# Tuning a minibinder against ribosomal protein uL24

The starting design is a 63-residue helical minibinder that rests its first and third helices against the strands and loops of its target, large ribosomal subunit protein uL24 from Nitrosococcus oceani. Every structure and outcome here is computed, not measured.

Target sequence: MRRVRVGDEVIVTAGRSKGKQGKILRILGDERVIVQDVNMVKRHTRPNPTANKPGGIIEREASIHISNVMLYNPATEKGDRIGFRRLEDGRKVRYFKSNDEIIDV

Starting binder: MSKRERELAEALRYWREEYAEAGVSPEEFERYVIEVLQQGPKTVSEAYDLFEAVLERVVEARQ

Backbone model:
Amino acid sequence: MRRVRVGDEVIVTAGRSKGKQGKILRILGDERVIVQDVNMVKRHTRPNPTANKPGGIIEREASIHISNVMLYNPATEKGDRIGFRRLEDGRKVRYFKSNDEIIDV
Amino acid sequence: MSKRERELAEALRYWREEYAEAGVSPEEFERYVIEVLQQGPKTVSEAYDLFEAVLERVVEARQ
């Protein structure tokens, strides 16, 4: 079961973006994520008149390694580790370890 | 298809598009893929960092 999903709020725990927080926009392969407003890089884009793109320098989130993020627990207002458990109805869910609160409802 | 092969294929699809946006042709991209792989990344995730570094160099050289 994957630790993170698109839309999760996460906090960066290492690297030049340490301390920044945002939602996961995309998951790349098994080990890389793109997080909103995290690890911003400048891209020089070429003009594409067919798509009405004039070209220029844009900022875009670059991927970071999944080991450098933790899920954000809104109840504690901190990054938190998660666990997995099976509910009585058979569903596997993620839960925050600090307060045992179920993440997946 | 193996786990590594799936991850590599996804990485190549992602980076091909990033390089194309910067004006790198498919033929040029193929040569940059060889360059990245020749640096000997131990994992596909490590290759992401190499592709980023190579793209930064390519973009700067074209200014």

Along binder helix 1, K3 and E7 meet the target's D30, Y14 lies against its L28 and I34, and E18 pairs with its R43 and R60. Helix 3 sets Y48 against target L28 and R32, while its D49 and E52 form salt bridges to target R32 and R43, respectively.

## Round 1: E7->G and W15->Y

Q: Do E7->G and W15->Y make the binder bind the target better?

A: Yes, predicted binding goes up sharply, and this becomes the running best. Binder E7 hydrogen-bonds to the backbone of target D30 but brings two negative charges together. Glycine gives up both the bond and the repulsion. Further along helix 1, W15 grazes target R43, whereas Y15 grazes target S63. Helix 3 also gains contacts with target R43, I57 and A62. Neither replacement can take sole credit.

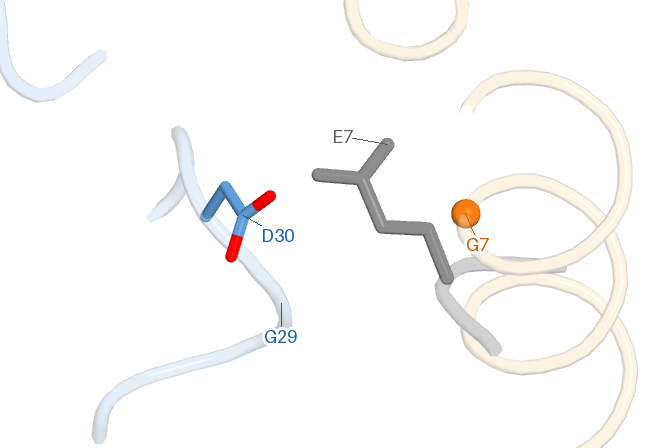
E7->G beside target G29 and D30, with the old side chain gray, the new one orange and target residues blue. Throughout, dashed lines are the polar contacts of just the one model drawn; the description keeps to bonds found in a majority of the models.

## Round 2: E56->Q

Q: If E56->Q is made, does binding suffer?

A: No, predicted binding improves, and the replacement is kept. On helix 3, E56 has no lasting target contact. Q56 rests against target V41 and hydrogen-bonds to the backbone of target K42. An amide can donate a hydrogen bond where a carboxylate cannot, which may explain the gain.

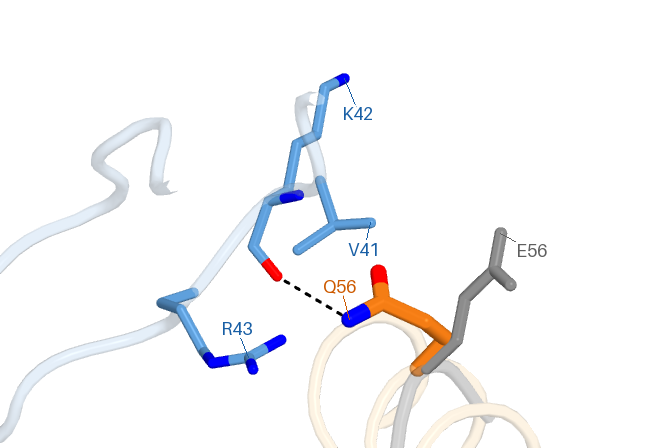
E56->Q with target V41, K42 and R43.

## Round 3: A20->W

Q: Is the A20->W variant a stronger or weaker binder than the running best?

A: Neither: it is predicted to be about on par, so alanine stays. This helix 1 position hydrogen-bonds to target R46 through its backbone either way. Tryptophan adds packing against R46, but helix 3 loses contacts with target H44 and I57, perhaps cancelling any benefit.

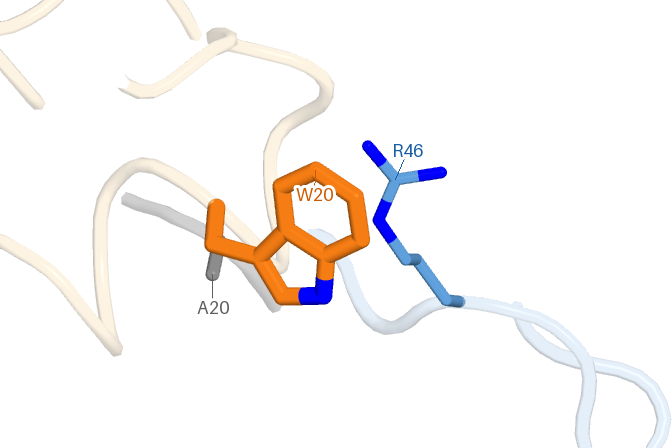
A20->W beside target R46.

## Round 4: Y48->E and Q56->W

Q: True or false: the variant with Y48->E and Q56->W outperforms the running best.

A: False, it is predicted to underperform badly and is dropped. These helix 3 replacements remove the ring lying against target L28 and R32 and the amide bonded to target K42. The variant cannot be placed reliably on the target, so its contacts are unknown and the blame cannot be divided.

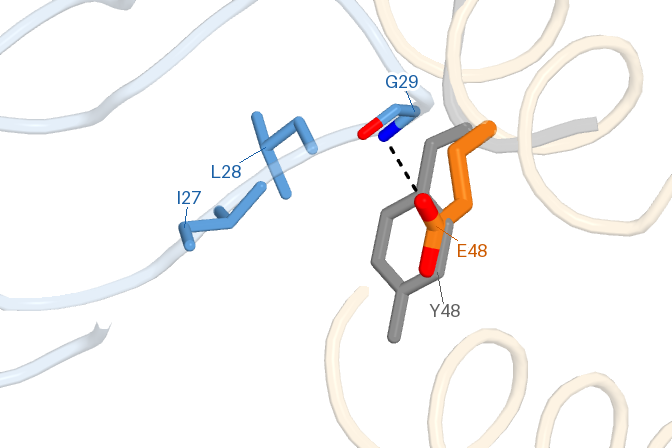
Y48->E near target I27, L28 and G29, with the old binder laid onto the new pose.

## Round 5: Y19->F and Q56->E

Q: Do Y19->F and Q56->E strengthen the binder's hold?

A: No, modelled binding gets weaker, and neither is kept. Binder position 19, on helix 1, makes no consistent target contact with either ring. Returning to E56 loses the contacts with target V41 and K42. Since this reverses round 2, it is the likelier cause.

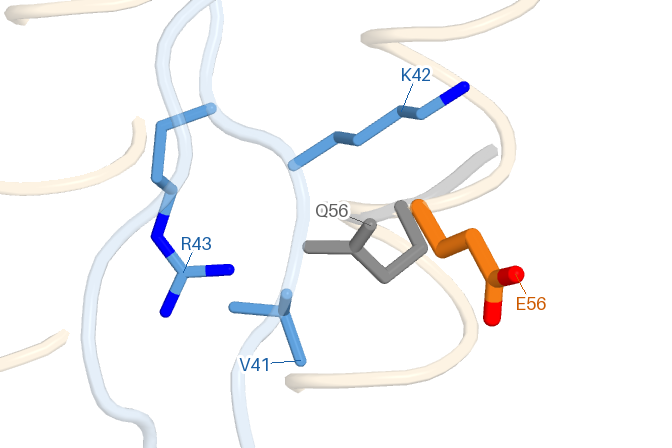
Q56->E with target V41, K42 and R43.

## Round 6: E18->R

Q: Does E18->R make the binder bind better?

A: No, it is predicted to bind far worse, so E18 stays. This helix 1 glutamate forms salt bridges with target R43 and R60. Arginine loses both and ends up near another positive residue, target R26. This basic patch appears to need an acidic partner.

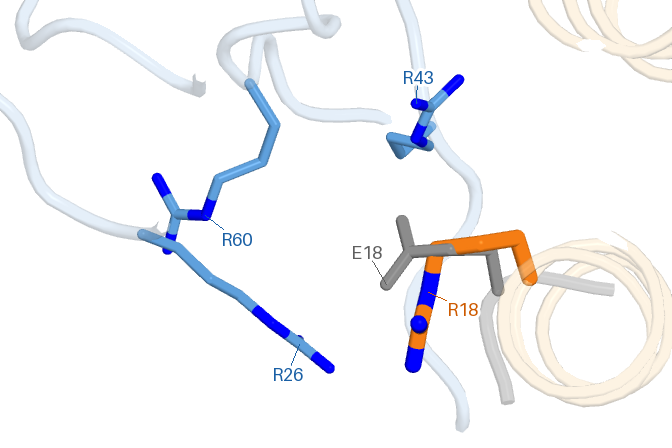
E18->R among target R26, R43 and R60.

## Round 7: K3->R

Q: If K3->R is made, does binding suffer?

A: No, it holds steady in the prediction, and the running best is unchanged. At the start of helix 1, lysine only brushes target D30, while arginine forms a salt bridge with it. Lost helix 3 packing against target V41, K42 and A62 may offset that.

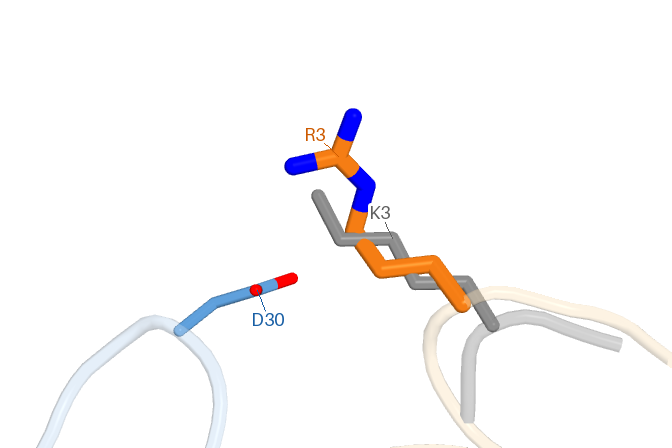
K3->R beside target D30.

## Round 8: K3->R and G7->D

Q: Is the variant with K3->R and G7->D stronger or weaker than the running best?

A: Stronger, by prediction, and both replacements carry forward. Binder R3 again pairs with target D30. Where glycine offers no stable contact, D7 nestles against that same residue and hydrogen-bonds to its backbone, apparently outweighing their like charges. Because K3->R alone ties, the gain points to D7, at least with R3 present.

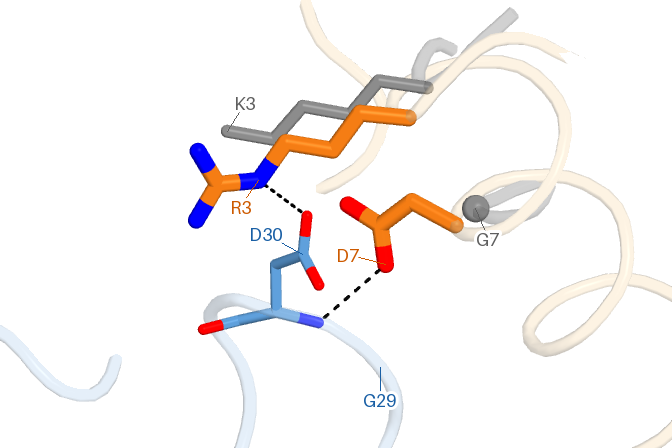
G7->D and K3->R with target G29 and D30.

## Round 9: D7->Q

Q: True or false: the D7->Q variant outperforms the running best.

A: False, it is expected to underperform, so D7 stays. Glutamine removes the repulsion and still touches and hydrogen-bonds to target D30, but no longer to its backbone. Helix 1 also loses packing against target G29 and I34. The longer side chain may fit this loop less well.

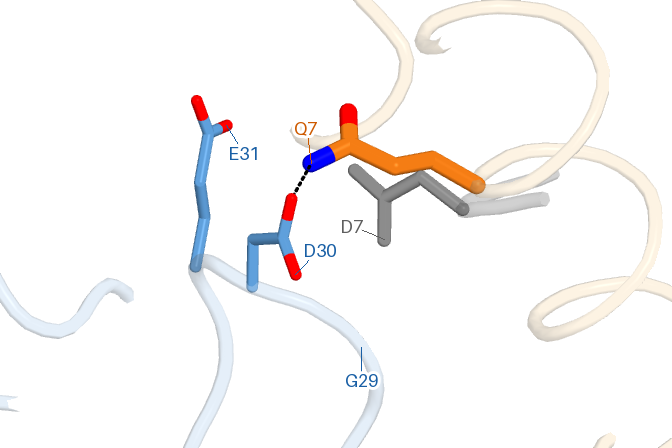
D7->Q with target G29, D30 and E31.

## Round 10: Q63->W

Q: Does Q63->W strengthen the binder's hold?

A: No, predicted binding stays roughly where it is, and Q63 remains. As the binder's last residue, glutamine touches target I57, while tryptophan spreads across target H44, G56 and I57. Contacts fade elsewhere, including binder R3's salt bridge, so the extra surface seems to bring no net benefit.

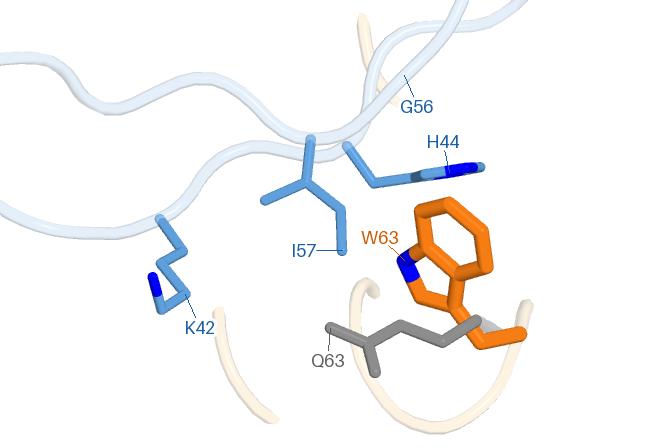
Q63->W with target K42, H44, G56 and I57.

## Round 11: R3->K and E21->L

Q: Do R3->K and E21->L improve binding?

A: No, computed binding falls steeply, and both are discarded. Binder K3 preserves the salt bridge to target D30. On helix 1, L21 loses glutamate's salt bridge to target R60 and its packing against target H44 and T45, making a backbone hydrogen bond to target R46 instead. That makes E21->L the likelier culprit, though it is not tested alone.

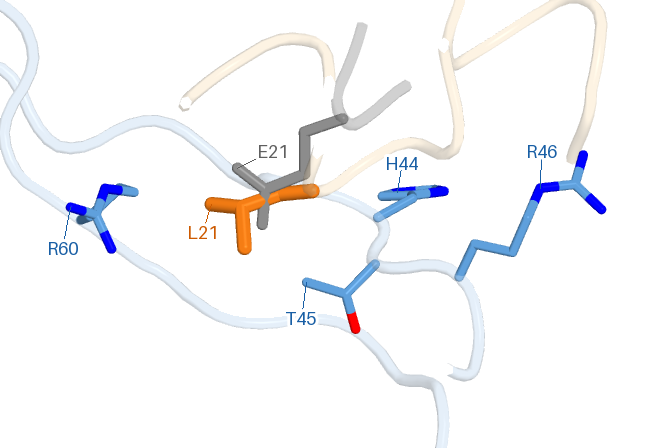
E21->L with target H44, T45, R46 and R60.

## Round 12: E21->D and S45->T

Q: If E21->D and S45->T are made, does binding suffer?

A: Yes, predicted binding suffers greatly, and neither is kept. Binder D21 retains the salt bridge to target R60 but trades packing against target H44 and T45 for a backbone bond to R46. On helix 3, threonine keeps serine's side-chain hydrogen bond to target R32 but not its backbone one, and binder D49 loses its salt bridge there. Either aspartate's shorter reach or threonine's branching could be responsible.

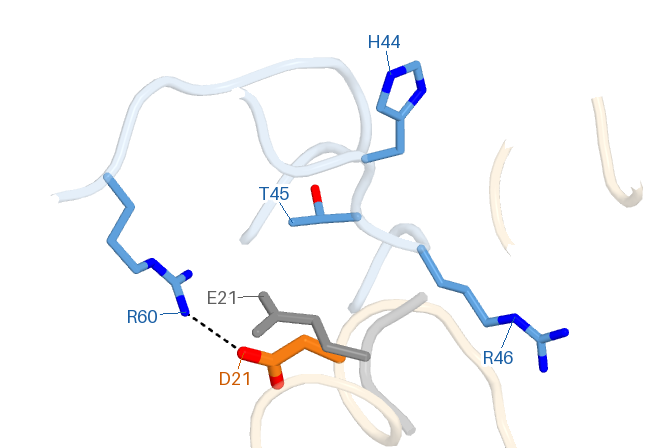
E21->D with target H44, T45, R46 and R60.

## Round 13: A22->L and Q56->W

Q: Is the variant with A22->L and Q56->W stronger or weaker than the running best?

A: Much weaker in the prediction, so it is set aside. On helix 1, L22 settles against target H44, which alanine only skims. Binder W56 hardly meets target K42, losing glutamine's hydrogen bond there and its contact with target V41. Tryptophan may be too bulky, but both rounds containing W56 include another replacement.

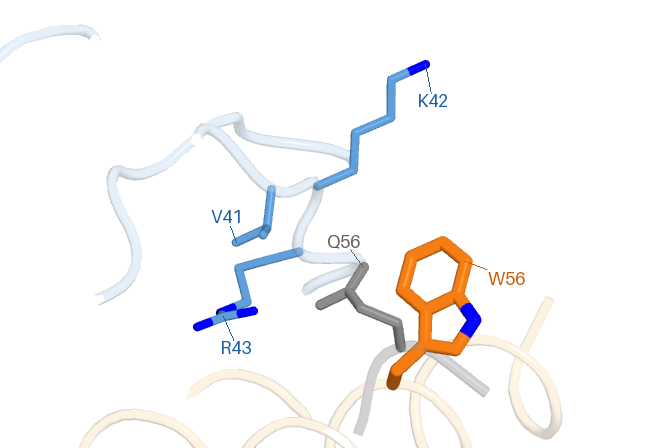
Q56->W with target V41, K42 and R43.

## Round 14: D7->R

Q: True or false: the D7->R variant outperforms the running best.

A: False, it is predicted to underperform, and D7 remains. Arginine forms salt bridges with target D30 and E31 but loses aspartate's bond to the D30 backbone. Binder E10 also lets go of target G29, and binder E21 of target R60. Fit seems to matter more here than matching charges.

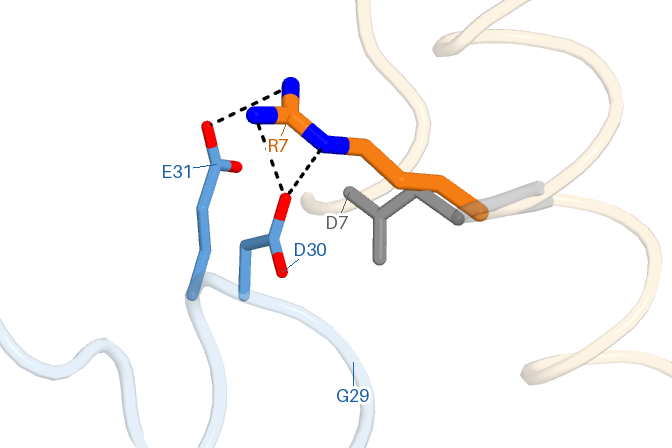
D7->R with target G29, D30 and E31.

## Round 15: D7->N and K42->R

Q: Do D7->N and K42->R strengthen the binder's hold?

A: No, modelled binding stays about level, and the running best stands. Asparagine, close to aspartate in size, keeps the packing and backbone bond with target D30 and adds another hydrogen bond to it. The binder's loop position 42 has no steady target contact either way. The tie fits a preference for a short polar side chain at position 7.

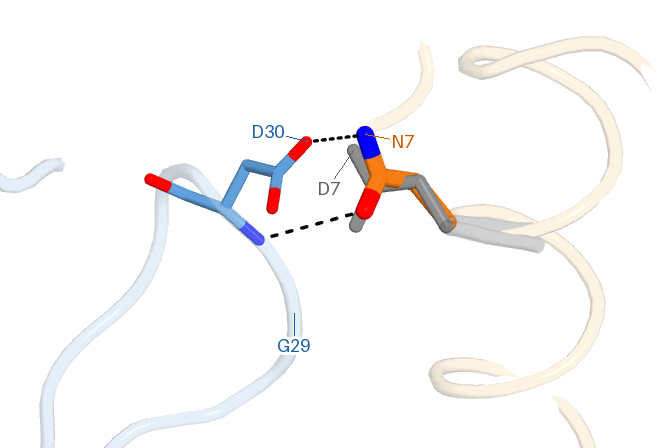
D7->N with target G29 and D30.

## Round 16: Y48->Q

Q: Does Y48->Q make the binder bind better?

A: No, it is predicted to bind far worse, so Y48 stays. Glutamine still lies against target R32 but loses target L28, and binder D7 comes away from target D30. Tyrosine's broad ring probably covers the hydrophobic leucine in a way a flexible amide cannot.

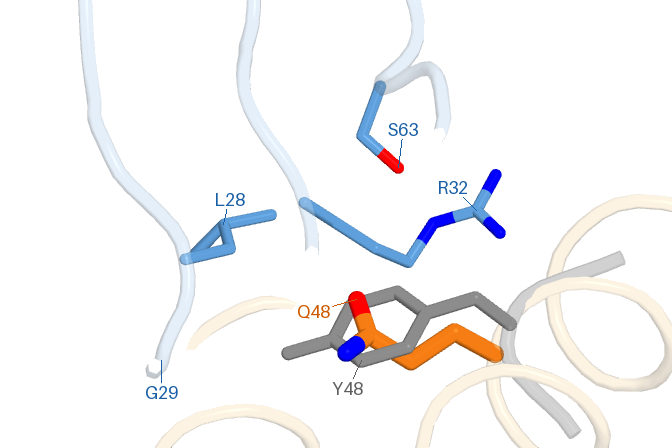
Y48->Q with target L28, G29, R32 and S63.

## Round 17: A22->N and Y48->Q

Q: If A22->N and Y48->Q are made, does binding suffer?

A: Yes, predicted binding suffers heavily, and the pair is dropped. Unlike alanine, binder N22 presses against target R43 and H44 and hydrogen-bonds to the H44 backbone. But Q48 again misses target L28, and the new contacts do not appear to compensate.

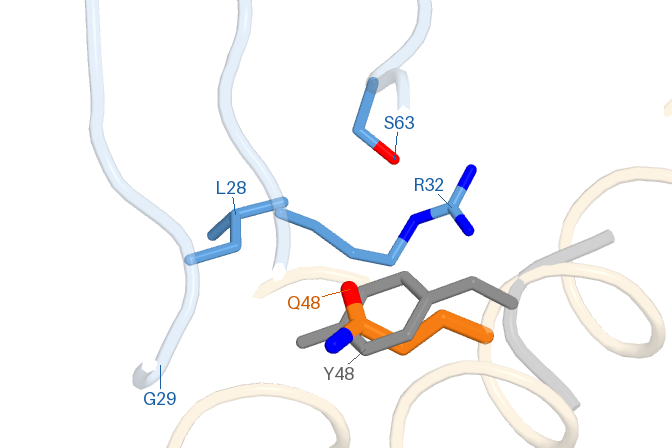
Y48->Q beside target L28, G29, R32 and S63.

## Round 18: A22->E and E30->D

Q: Is the variant with A22->E and E30->D stronger or weaker than the running best?

A: Neither: the prediction puts it on par, and it is not adopted. Binder E22 adds packing against target R43 and H44, plus hydrogen bonds to H44. Binder position 30, on helix 2, has no lasting target contact in either form. Losing binder R3's salt bridge and binder Q56's hydrogen bond may balance the gains.

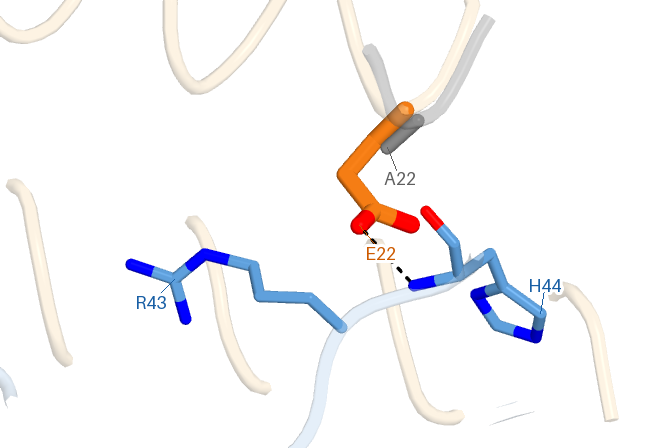
A22->E with target R43 and H44.

## What this target wants

The best design overall comes from round 8. It carries K3->R, E7->D, W15->Y and E56->Q, has a confidently modelled interface, and is predicted to bind far better than the start.

Final binder: MSRRERDLAEALRYYREEYAEAGVSPEEFERYVIEVLQQGPKTVSEAYDLFEAVLQRVVEARQ

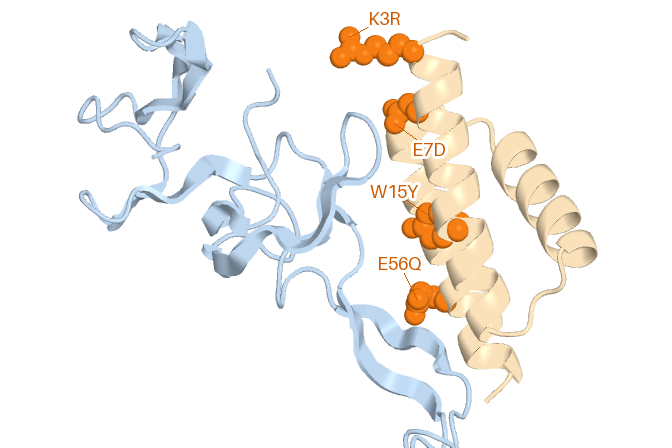
The final complex, with the target pale blue, the binder pale orange and side chains that differ from the start as orange spheres.

The predictions favor acidic binder residues facing the target's arginines: E18 with R43 and R60, E21 with R60, D49 with R32, and E52 with R43. They also favor aromatic cover for target L28, supplied by binder Y48 and Y14. The evidence is clearest for E18 and Y48, where single replacements are very costly. Y14, D49 and E52 are supported only by their modelled contacts.

Two polar binder positions refine the fit. Position 56 favors glutamine, which reaches the backbone of target K42. Position 7, alongside R3, favors a short aspartate or asparagine that bonds to the backbone of target D30.

On the binder, the predictions argue against reversing the charge at 18, removing the ring at 48, or placing glutamine or arginine at 7. Paired replacements also warn, less firmly, against leucine or aspartate at 21 and tryptophan at 56. Extra contacts from positions 20, 22 and 63 bring no predicted gain in the variants tried, so the favored design is one that preserves its central salt bridges and aromatic packing.